Scientist: The target is a helix-turn-helix domain-containing protein from Sphingomonadales: MAQTATNQGLKEMQRKTLKVKEVAQALGISRTTIYKLISQGELQRIKLGASTLIAAESVDALLQRHAV

The starting nanobody, numbered sequentially along its chain: EVQLVESGGGLVQPGGSLRLSCAASGRTFSLLVMAWFRQAPGQEREFVAGILLGIGRLLYADSVRGRFTNSRDNSKNTLYLQMNSLRAEDTAVYYCAALARIRSLRILSSRGYDYWGQGTLVTVSS

This is the structural model for those sequences.
């Protein structure tokens, strides 16, 4: 099941879910802003029990919408 | 600050391949995004491919998806663009760009980037 080993080749295989902290750090914005974007439907959260993750494709869509 | 140096451009026939390199130096630890843009004569710079450095998320323009692959060599602070199945419309000067601050989420626009390389010419012609 640990088929996602980290190495140079696996950096090209993209994760489907991301942690809130990771997205906040990558975009240089606060976690509060991330949750605001989720509440506005700009980012898609994925709940797994108590954990909140972000659908990686929703980050792509967010960036594409704001680019225009 | 940050300096970006592109290399790898040249003349290639349609259907051919090239690999571009962008070597980054200076205060590279502060960068959030690195990207490739291209500019054909008479056109504005257009986004080609990019990477969100903190999470390794790869982004591609629809026109190059499936043909171009972005990758990064962490040990060399170098961003690569592997270009396959090249077409005449890919002819352009290719620029490496980077930003350390996202002031707006417009990272697919050239206007959001702080640092630029000198460009490397790619010509796809028979």
């Amino acid at each position: 099941m640990a088929q996602t080993a980290t190495n140079q080749g696996l950096k090209e295989m993209q994760r489907k879910t991301l942690k809130v902290k990771e997205v906040a750090q990558a975009l240089g914005i606060s976690r509060t802003t991330i949750y605001k974007l989720i509440s506005q439907g700009e980012l898609q959260r994925i709940k797994l029990g108590a954990s909140t993750l972000i659908a990686a494709e929703s980050v792509d869509a967010l960036l594409q919408r704001h680019a225009v | 600050e940050v300096q970006l140096v592109e290399s790898g451009g040249g003349l290639v026939q349609p259907g051919g391949s090239l690999r571009l390199s962008c070597a980054a130096s200076g205060r590279t630890f502060s960068l959030l995004v690195m990207a490739w843009f291209r500019q054909a004569p008479g056109q504005e710079r257009e986004f080609v491919a990019g990477i969100l450095l903190g999470i390794g998320r790869l982004l591609y323009a629809d026109s190059v998806r499936g043909r171009f692959t972005n990758s990064r060599d962490n040990s060399k602070n170098t961003l690569y663009l592997q270009m396959n199945s090249l077409r005449a419309e890919d002819t352009a000067v290719y620029y490496c760009a980077a930003l350390a601050r996202i002031r707006s989420l417009r990272i697919l626009s050239s206007r959001g980037y702080d640092y630029w390389g000198q460009g490397t010419l790619v010509t796809v012609s028979s």

Colleague: All structures and outcomes here are computed predictions, untested by experiment.

Scientist: Consider L59Y in the binder's CDR2. Does it raise, lower, or preserve binding?

Colleague: It is predicted to raise it. Leucine only rests against the target's D60. In a shifted pose, tyrosine hydrogen-bonds to D60 and also lies against L63 and Q64 on the same helix, so its longer reach and polar tip probably help. This becomes the best design so far.

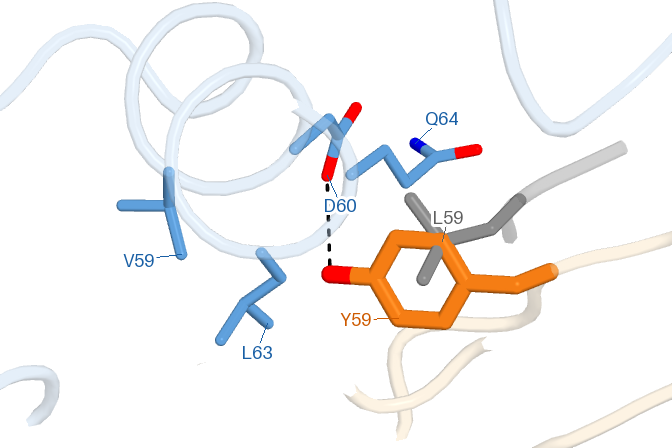
L59Y beside the target's D60, L63 and Q64, with the old side chain gray, the new one orange and target residues blue. Only one of the repeated predictions is pictured each time, with dashes for its possible hydrogen bonds; some don't hold up in repeat predictions, and the text doesn't count them.

Scientist: Is R57Y, also in CDR2, worth pursuing?

Colleague: Not on this design, where predicted binding is far worse. Arginine forms a salt bridge with the target's D60 and a hydrogen bond to the R15 backbone. Tyrosine gives up both and bonds to the A56 backbone instead. The pose moves and the binder's Y59 loses its hold on D60, so the cost may involve both positions. R57 stays.

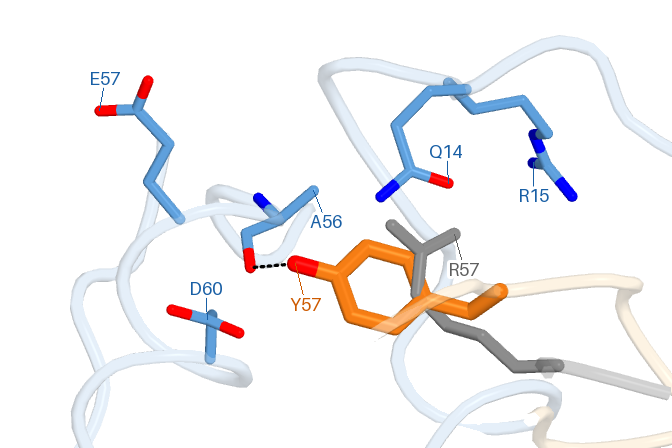
R57Y with the target's Q14, R15, A56 and D60.

Scientist: Estimate whether L32R in CDR1, R57Y and Y59L in CDR2, and I107V in CDR3 together improve, impair, or maintain binding.

Colleague: They likely impair it. The salt bridge and hydrogen bond to the target's D60 both go, though the binder's Y57 and L59 still touch it. L32 grazes the target from Q25 to G28, while arginine brushes only Q25. V107 keeps isoleucine's contact with the target's L63. No single swap can be blamed, and none is kept.

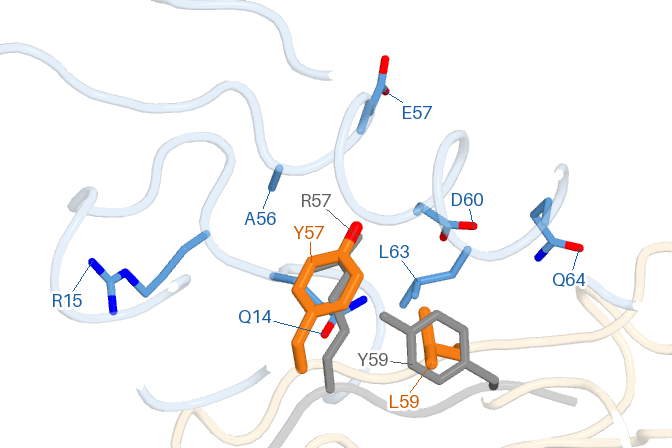
R57Y and Y59L near the target's Q14, A56, D60 and L63.

Scientist: What is the expected effect of L58E and Y59F in CDR2 with S104T and L108Y in CDR3?

Colleague: They are expected to diminish binding greatly. Phenylalanine lacks the hydroxyl, and the binder's hydrogen bond from position 59 to the target's D60 disappears. E58 keeps the backbone bond to the target's Q14, and T104 only skims H66. Y108 gains a hydrogen bond to the target's Q64 and contact with L63 and A67, but those additions don't rescue the set.

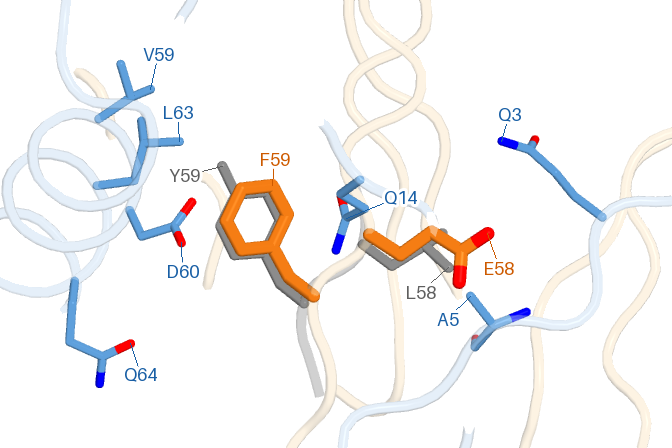
Y59F and L58E with the target's Q14, D60, L63 and Q64.

Scientist: Is the effect of L52R, G56A and R57Q in CDR2 plus L105K in CDR3 positive, negative, or null for affinity?

Colleague: Strongly negative in the prediction, with no reliable placement of the binder. Its L52 normally sits against the target's A26 and L27, and its L105 against L62, so two charges replace hydrophobic contacts. Glutamine also cannot make R57's salt bridge, while G56 hardly meets the target. Several of these could contribute, and the variant is dropped.

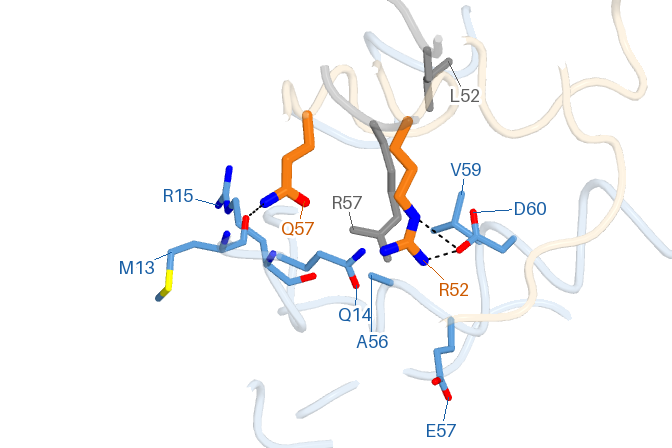
R57Q and L52R, shown with the target's Q14, R15, A56 and D60.

Scientist: Consider I107V alone. Does it raise, lower, or preserve binding?

Colleague: It lowers predicted binding sharply. Valine is one carbon smaller, yet it touches the target's L63 just as isoleucine does, so the contacts don't explain the drop. The L59Y design remains the best so far.

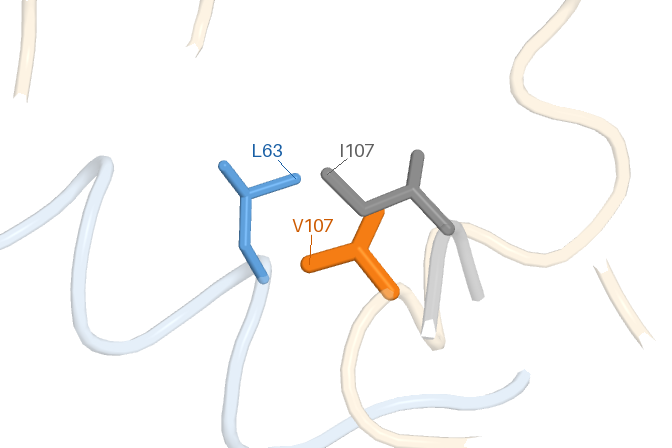
I107V next to the target's L63.

Scientist: Is a variant with R57Y, Y59L, S104N and I107V worth pursuing?

Colleague: Yes, it is predicted to bind better and becomes the best design so far. The pose shifts, and Y57 hydrogen-bonds to the target's D60 and the A56 backbone while also reaching L18. L59 and V107 both meet the target's L63, and N104 just grazes H66. Elsewhere in CDR3, L105 gains the target's H66 as R106 loosens from it, L108 gains L63, and S109 gains A67.

R57Y and I107V each hurt alone, so context matters. Perhaps leucine at 59 leaves Y57 room to bond with D60. That can't be the whole story, because the earlier variant with L32R in place of S104N shares the other three swaps and fares poorly. All four go forward as a set.

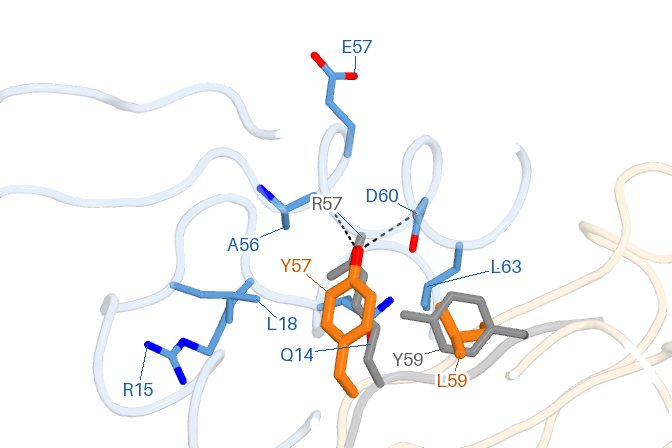
R57Y and Y59L with the target's Q14, L18, A56, D60 and L63.

Scientist: Estimate whether L58Y in CDR2 with L105A, L108I and S109P in CDR3 improves, impairs, or maintains binding.

Colleague: It likely impairs it severely, and no dependable complex emerges. The binder's L105 covers the target's L62 and H66, L108 spans L63, Q64 and A67, and S109 bonds to the V68 backbone. Shortening one leucine, reshaping the other and adding a rigid proline could each upset that grip on the target's C-terminal end. L58 binds through its backbone, so tyrosine's effect there is unclear.

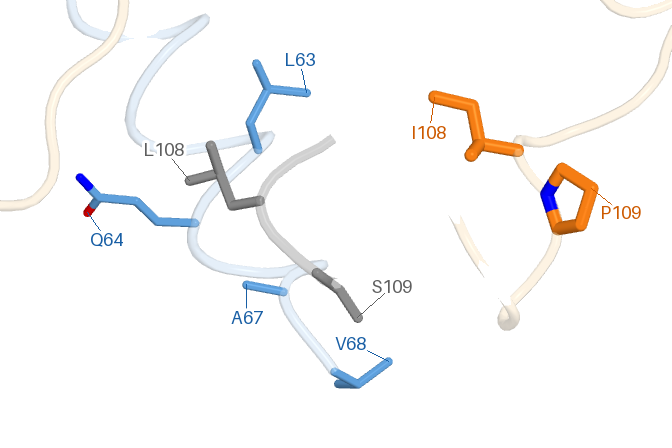
L108I and S109P laid onto the earlier design's pose, by the target's L63, Q64, A67 and V68.

Scientist: What should I expect from L52N and Y57D in CDR2 with R106D and L108Y in CDR3?

Colleague: Much weaker predicted binding, with the binder's position left uncertain. Aspartate at 57 would put a negative charge near the target's D60, where tyrosine makes a hydrogen bond. Asparagine is a polar substitute for L52 against the target's A26 and L27. R106 has only faint contacts to lose, and Y108 adds bulk at the target's helix. Their separate effects are unresolved.

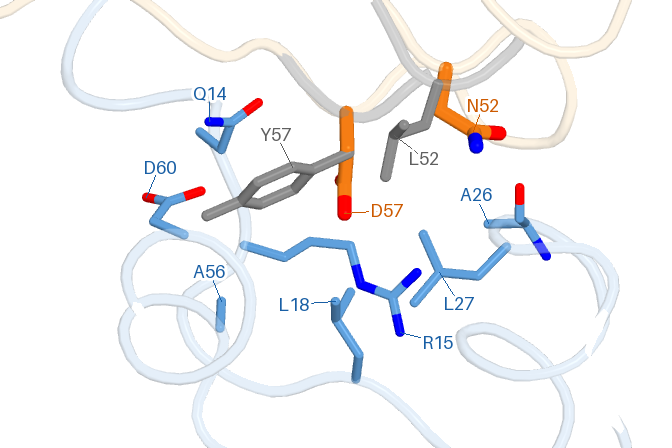
Y57D and L52N laid onto the earlier design's pose, with the target's L18, A26, L27 and D60.

Scientist: Is the effect of L105A alone on affinity positive, negative, or null?

Colleague: Negative, and by a wide margin in the model, which no longer settles on a binding arrangement. Alanine's methyl group is probably too short to replace leucine against the target's L62 and H66. That suggests L105 is an anchor, and this swap could suffice to explain the loss in the earlier variant containing it.

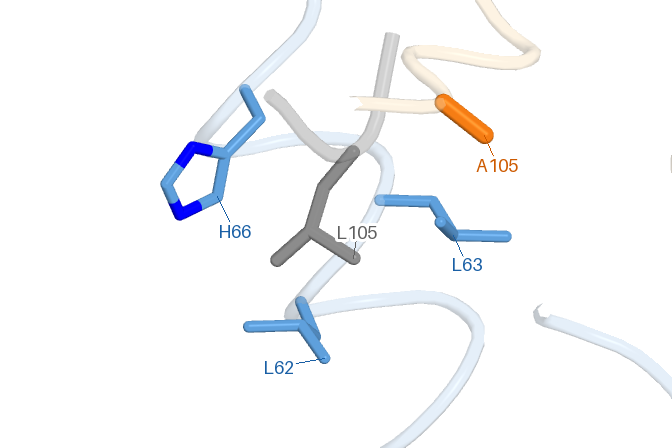
L105A laid onto the earlier design's pose, beside the target's L62, L63 and H66.

Scientist: Consider L32I in CDR1, I55Y and Y57G in CDR2, and S109M in CDR3. Do they raise, lower, or preserve binding?

Colleague: They lower it greatly in the prediction, leaving no trustworthy pose. Glycine removes the whole side chain that spans the target's Q14, L18, A56 and D60. Tyrosine may crowd the spot I55 fills by the target's L18, E22 and A26, and methionine lacks serine's hydrogen-bonding hydroxyl. L32 is only at the fringe. The blame can't be divided among them.

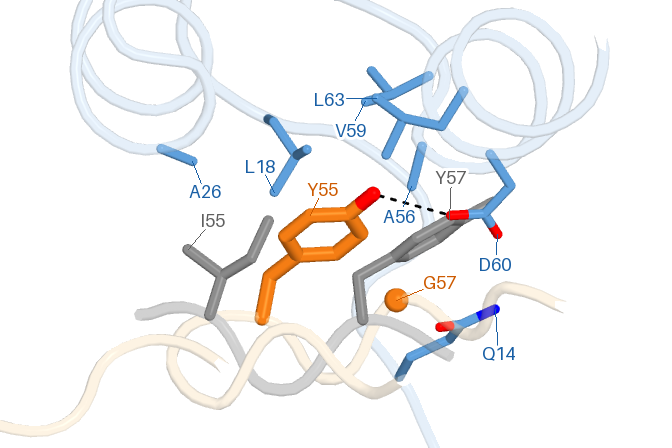
I55Y and Y57G with the target's Q14, L18, A26, A56 and D60.

Scientist: Is the variant with Y57T, L58S and L59R in CDR2 and L108T in CDR3 worth pursuing?

Colleague: No, it is modelled to bind far worse, and where it would sit is unclear. Threonine has much less reach than Y57. The binder's L59 and L108 both lie against the target's L63, so making one charged and the other small and polar plausibly weakens that hydrophobic cluster. Serine at 58 could in principle keep the backbone bond. None of the swaps is retained.

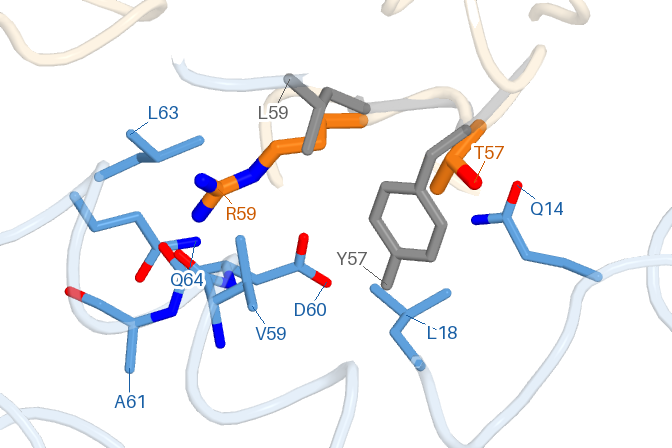
Y57T and L59R laid onto the earlier design's pose, near the target's Q14, L18, D60 and L63.

Scientist: Estimate whether I55A in CDR2 improves, impairs, or maintains binding.

Colleague: It likely impairs it substantially. Isoleucine nestles against the target's L18, E22 and A26, whereas alanine scarcely reaches them. The binder's S109 also loses contact with the target's A67. Position 55 seems to need enough nonpolar bulk to fill that space.

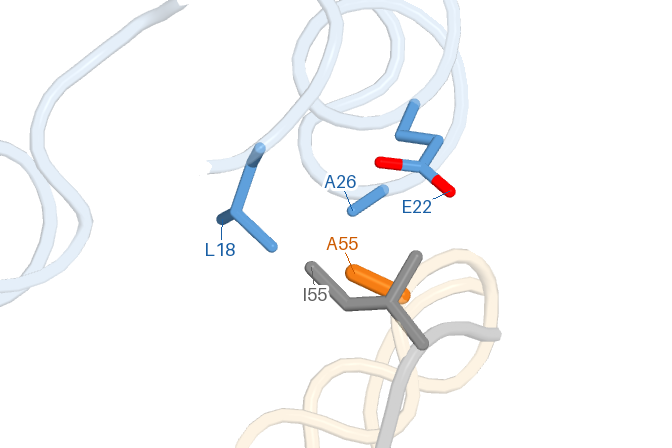
I55A facing the target's L18, E22 and A26.

Scientist: What is the expected effect of L52E in CDR2?

Colleague: It is expected to diminish binding heavily, with no convincing docked structure. Leucine covers the target's A26 and L27, whose side chains offer a carboxylate no partner. Burying a charge there is probably costly, which also fits the poor showing of the variants carrying arginine or polar asparagine at 52.

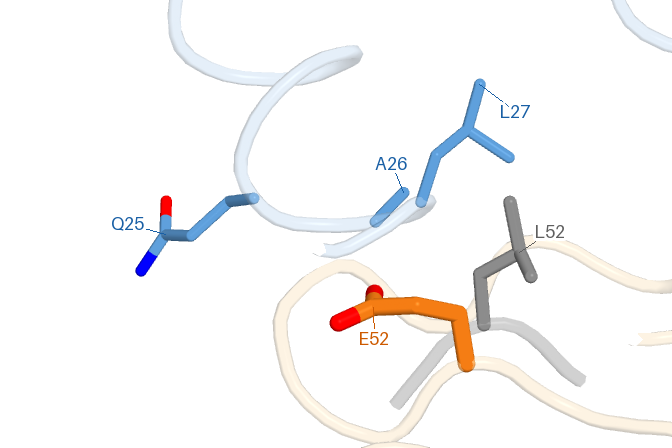
L52E with the target's Q25, A26 and L27.

Scientist: Is the effect of G54K in CDR2 on affinity positive, negative, or null?

Colleague: Positive, as computed. Glycine makes no lasting contact, while lysine reaches the target's Q25 and lies against it. No salt bridge or hydrogen bond appears, so the gain may come from the long side chain covering more of that helix while the existing contacts hold. This is now the best design so far.

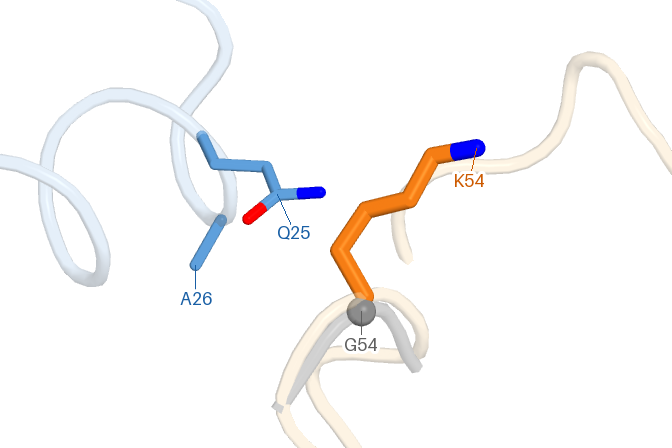
G54K beside the target's Q25 and A26.

Scientist: Consider G56L in CDR2 with I102Y, L105Q and S109L in CDR3. Do they raise, lower, or preserve binding?

Colleague: They lower predicted binding a great deal, and the binder moves. Y102 loses isoleucine's contact with the target's L27. Q105 leaves the target's L62 and H66 to hydrogen-bond with S30, L109 trades A67 and V68 for L37 and a backbone bond to H66, and L56 still only brushes Q14. The binder's L52 comes off the target's L27, and its L59 and V107 come off L63. The new bonds apparently don't repay the lost hydrophobic contacts, so the set is discarded.

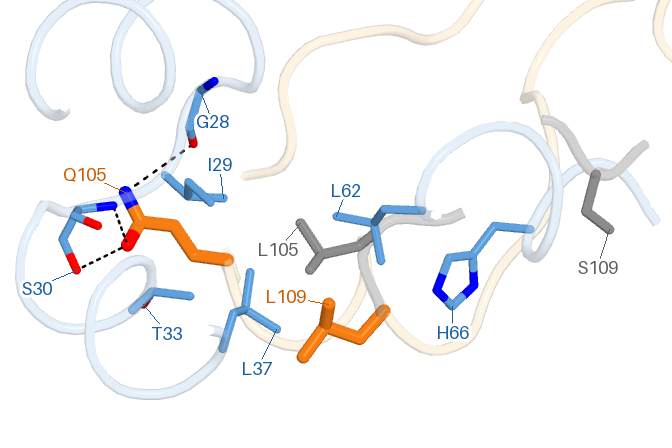
L105Q and S109L with the old binder laid onto the new pose, near the target's I29, S30, L37, L62 and H66.

Scientist: Is F29S in CDR1 worth pursuing?

Colleague: Not for binding, which is predicted to stay about the same. Neither phenylalanine nor serine makes steady contact with the target, which probably explains why such a large change matters so little. F29 stays.

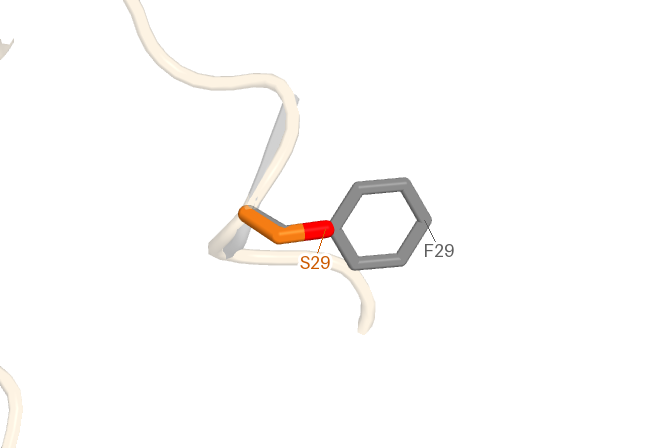
F29S, with no target residue close enough to be drawn.

Scientist: Estimate whether A100S in CDR3 improves, impairs, or maintains binding.

Colleague: It likely maintains it. Alanine has no persistent contact with the target, and serine's added hydroxyl finds no partner on it. The swap isn't carried forward.

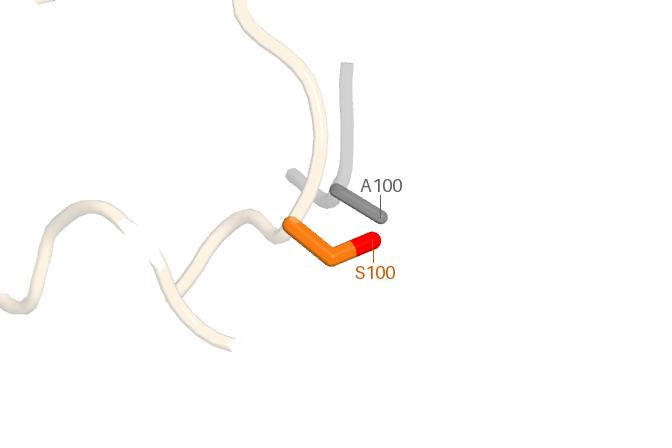
A100S, with no target residue near enough to show.

Scientist: Which design is best overall?

Colleague: The one carrying G54K, R57Y, S104N and I107V, with position 59 back at leucine. It is predicted to bind far better than the start, with a confidently modelled interface: EVQLVESGGGLVQPGGSLRLSCAASGRTFSLLVMAWFRQAPGQEREFVAGILLKIGYLLYADSVRGRFTNSRDNSKNTLYLQMNSLRAEDTAVYYCAALARIRNLRVLSSRGYDYWGQGTLVTVSS

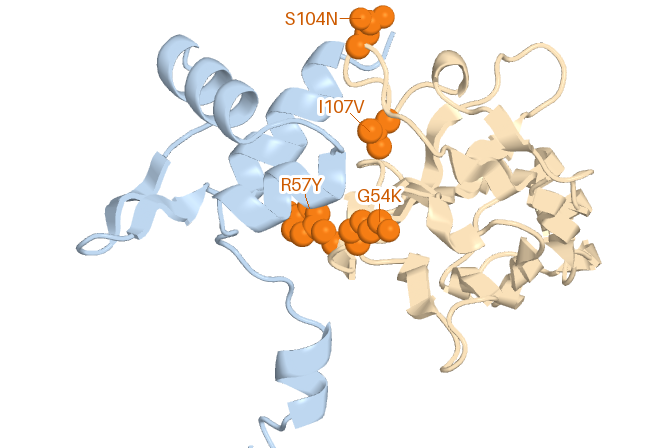
The whole final complex, with the target pale blue, the binder pale orange and side chains that differ from the start as orange spheres.

Scientist: So what does this target want from a binder?

Colleague: The predictions favor hydrophobic coverage of two helices. On one, the binder's L52 and I102 meet the target's L27, I55 fills the space by L18, E22 and A26, and K54 extends to Q25. On the other, the binder's L59, V107 and L108 gather around the target's L63, while L105 covers L62 and H66. Single swaps give the clearest support for sizeable nonpolar side chains at 52, 55 and 105.

They also favor a polar partner for the target's D60, finally supplied by Y57, though tyrosine there and valine at 107 do well only alongside L59 and N104. At the edges, the binder's L58 backbone bonds to the target's Q14, and its S109 and R111 bond to the V68 backbone. The predictions argue against charge at 52, trimming 55 or 105 to alanine, and assuming that a swap behaves alike in every design.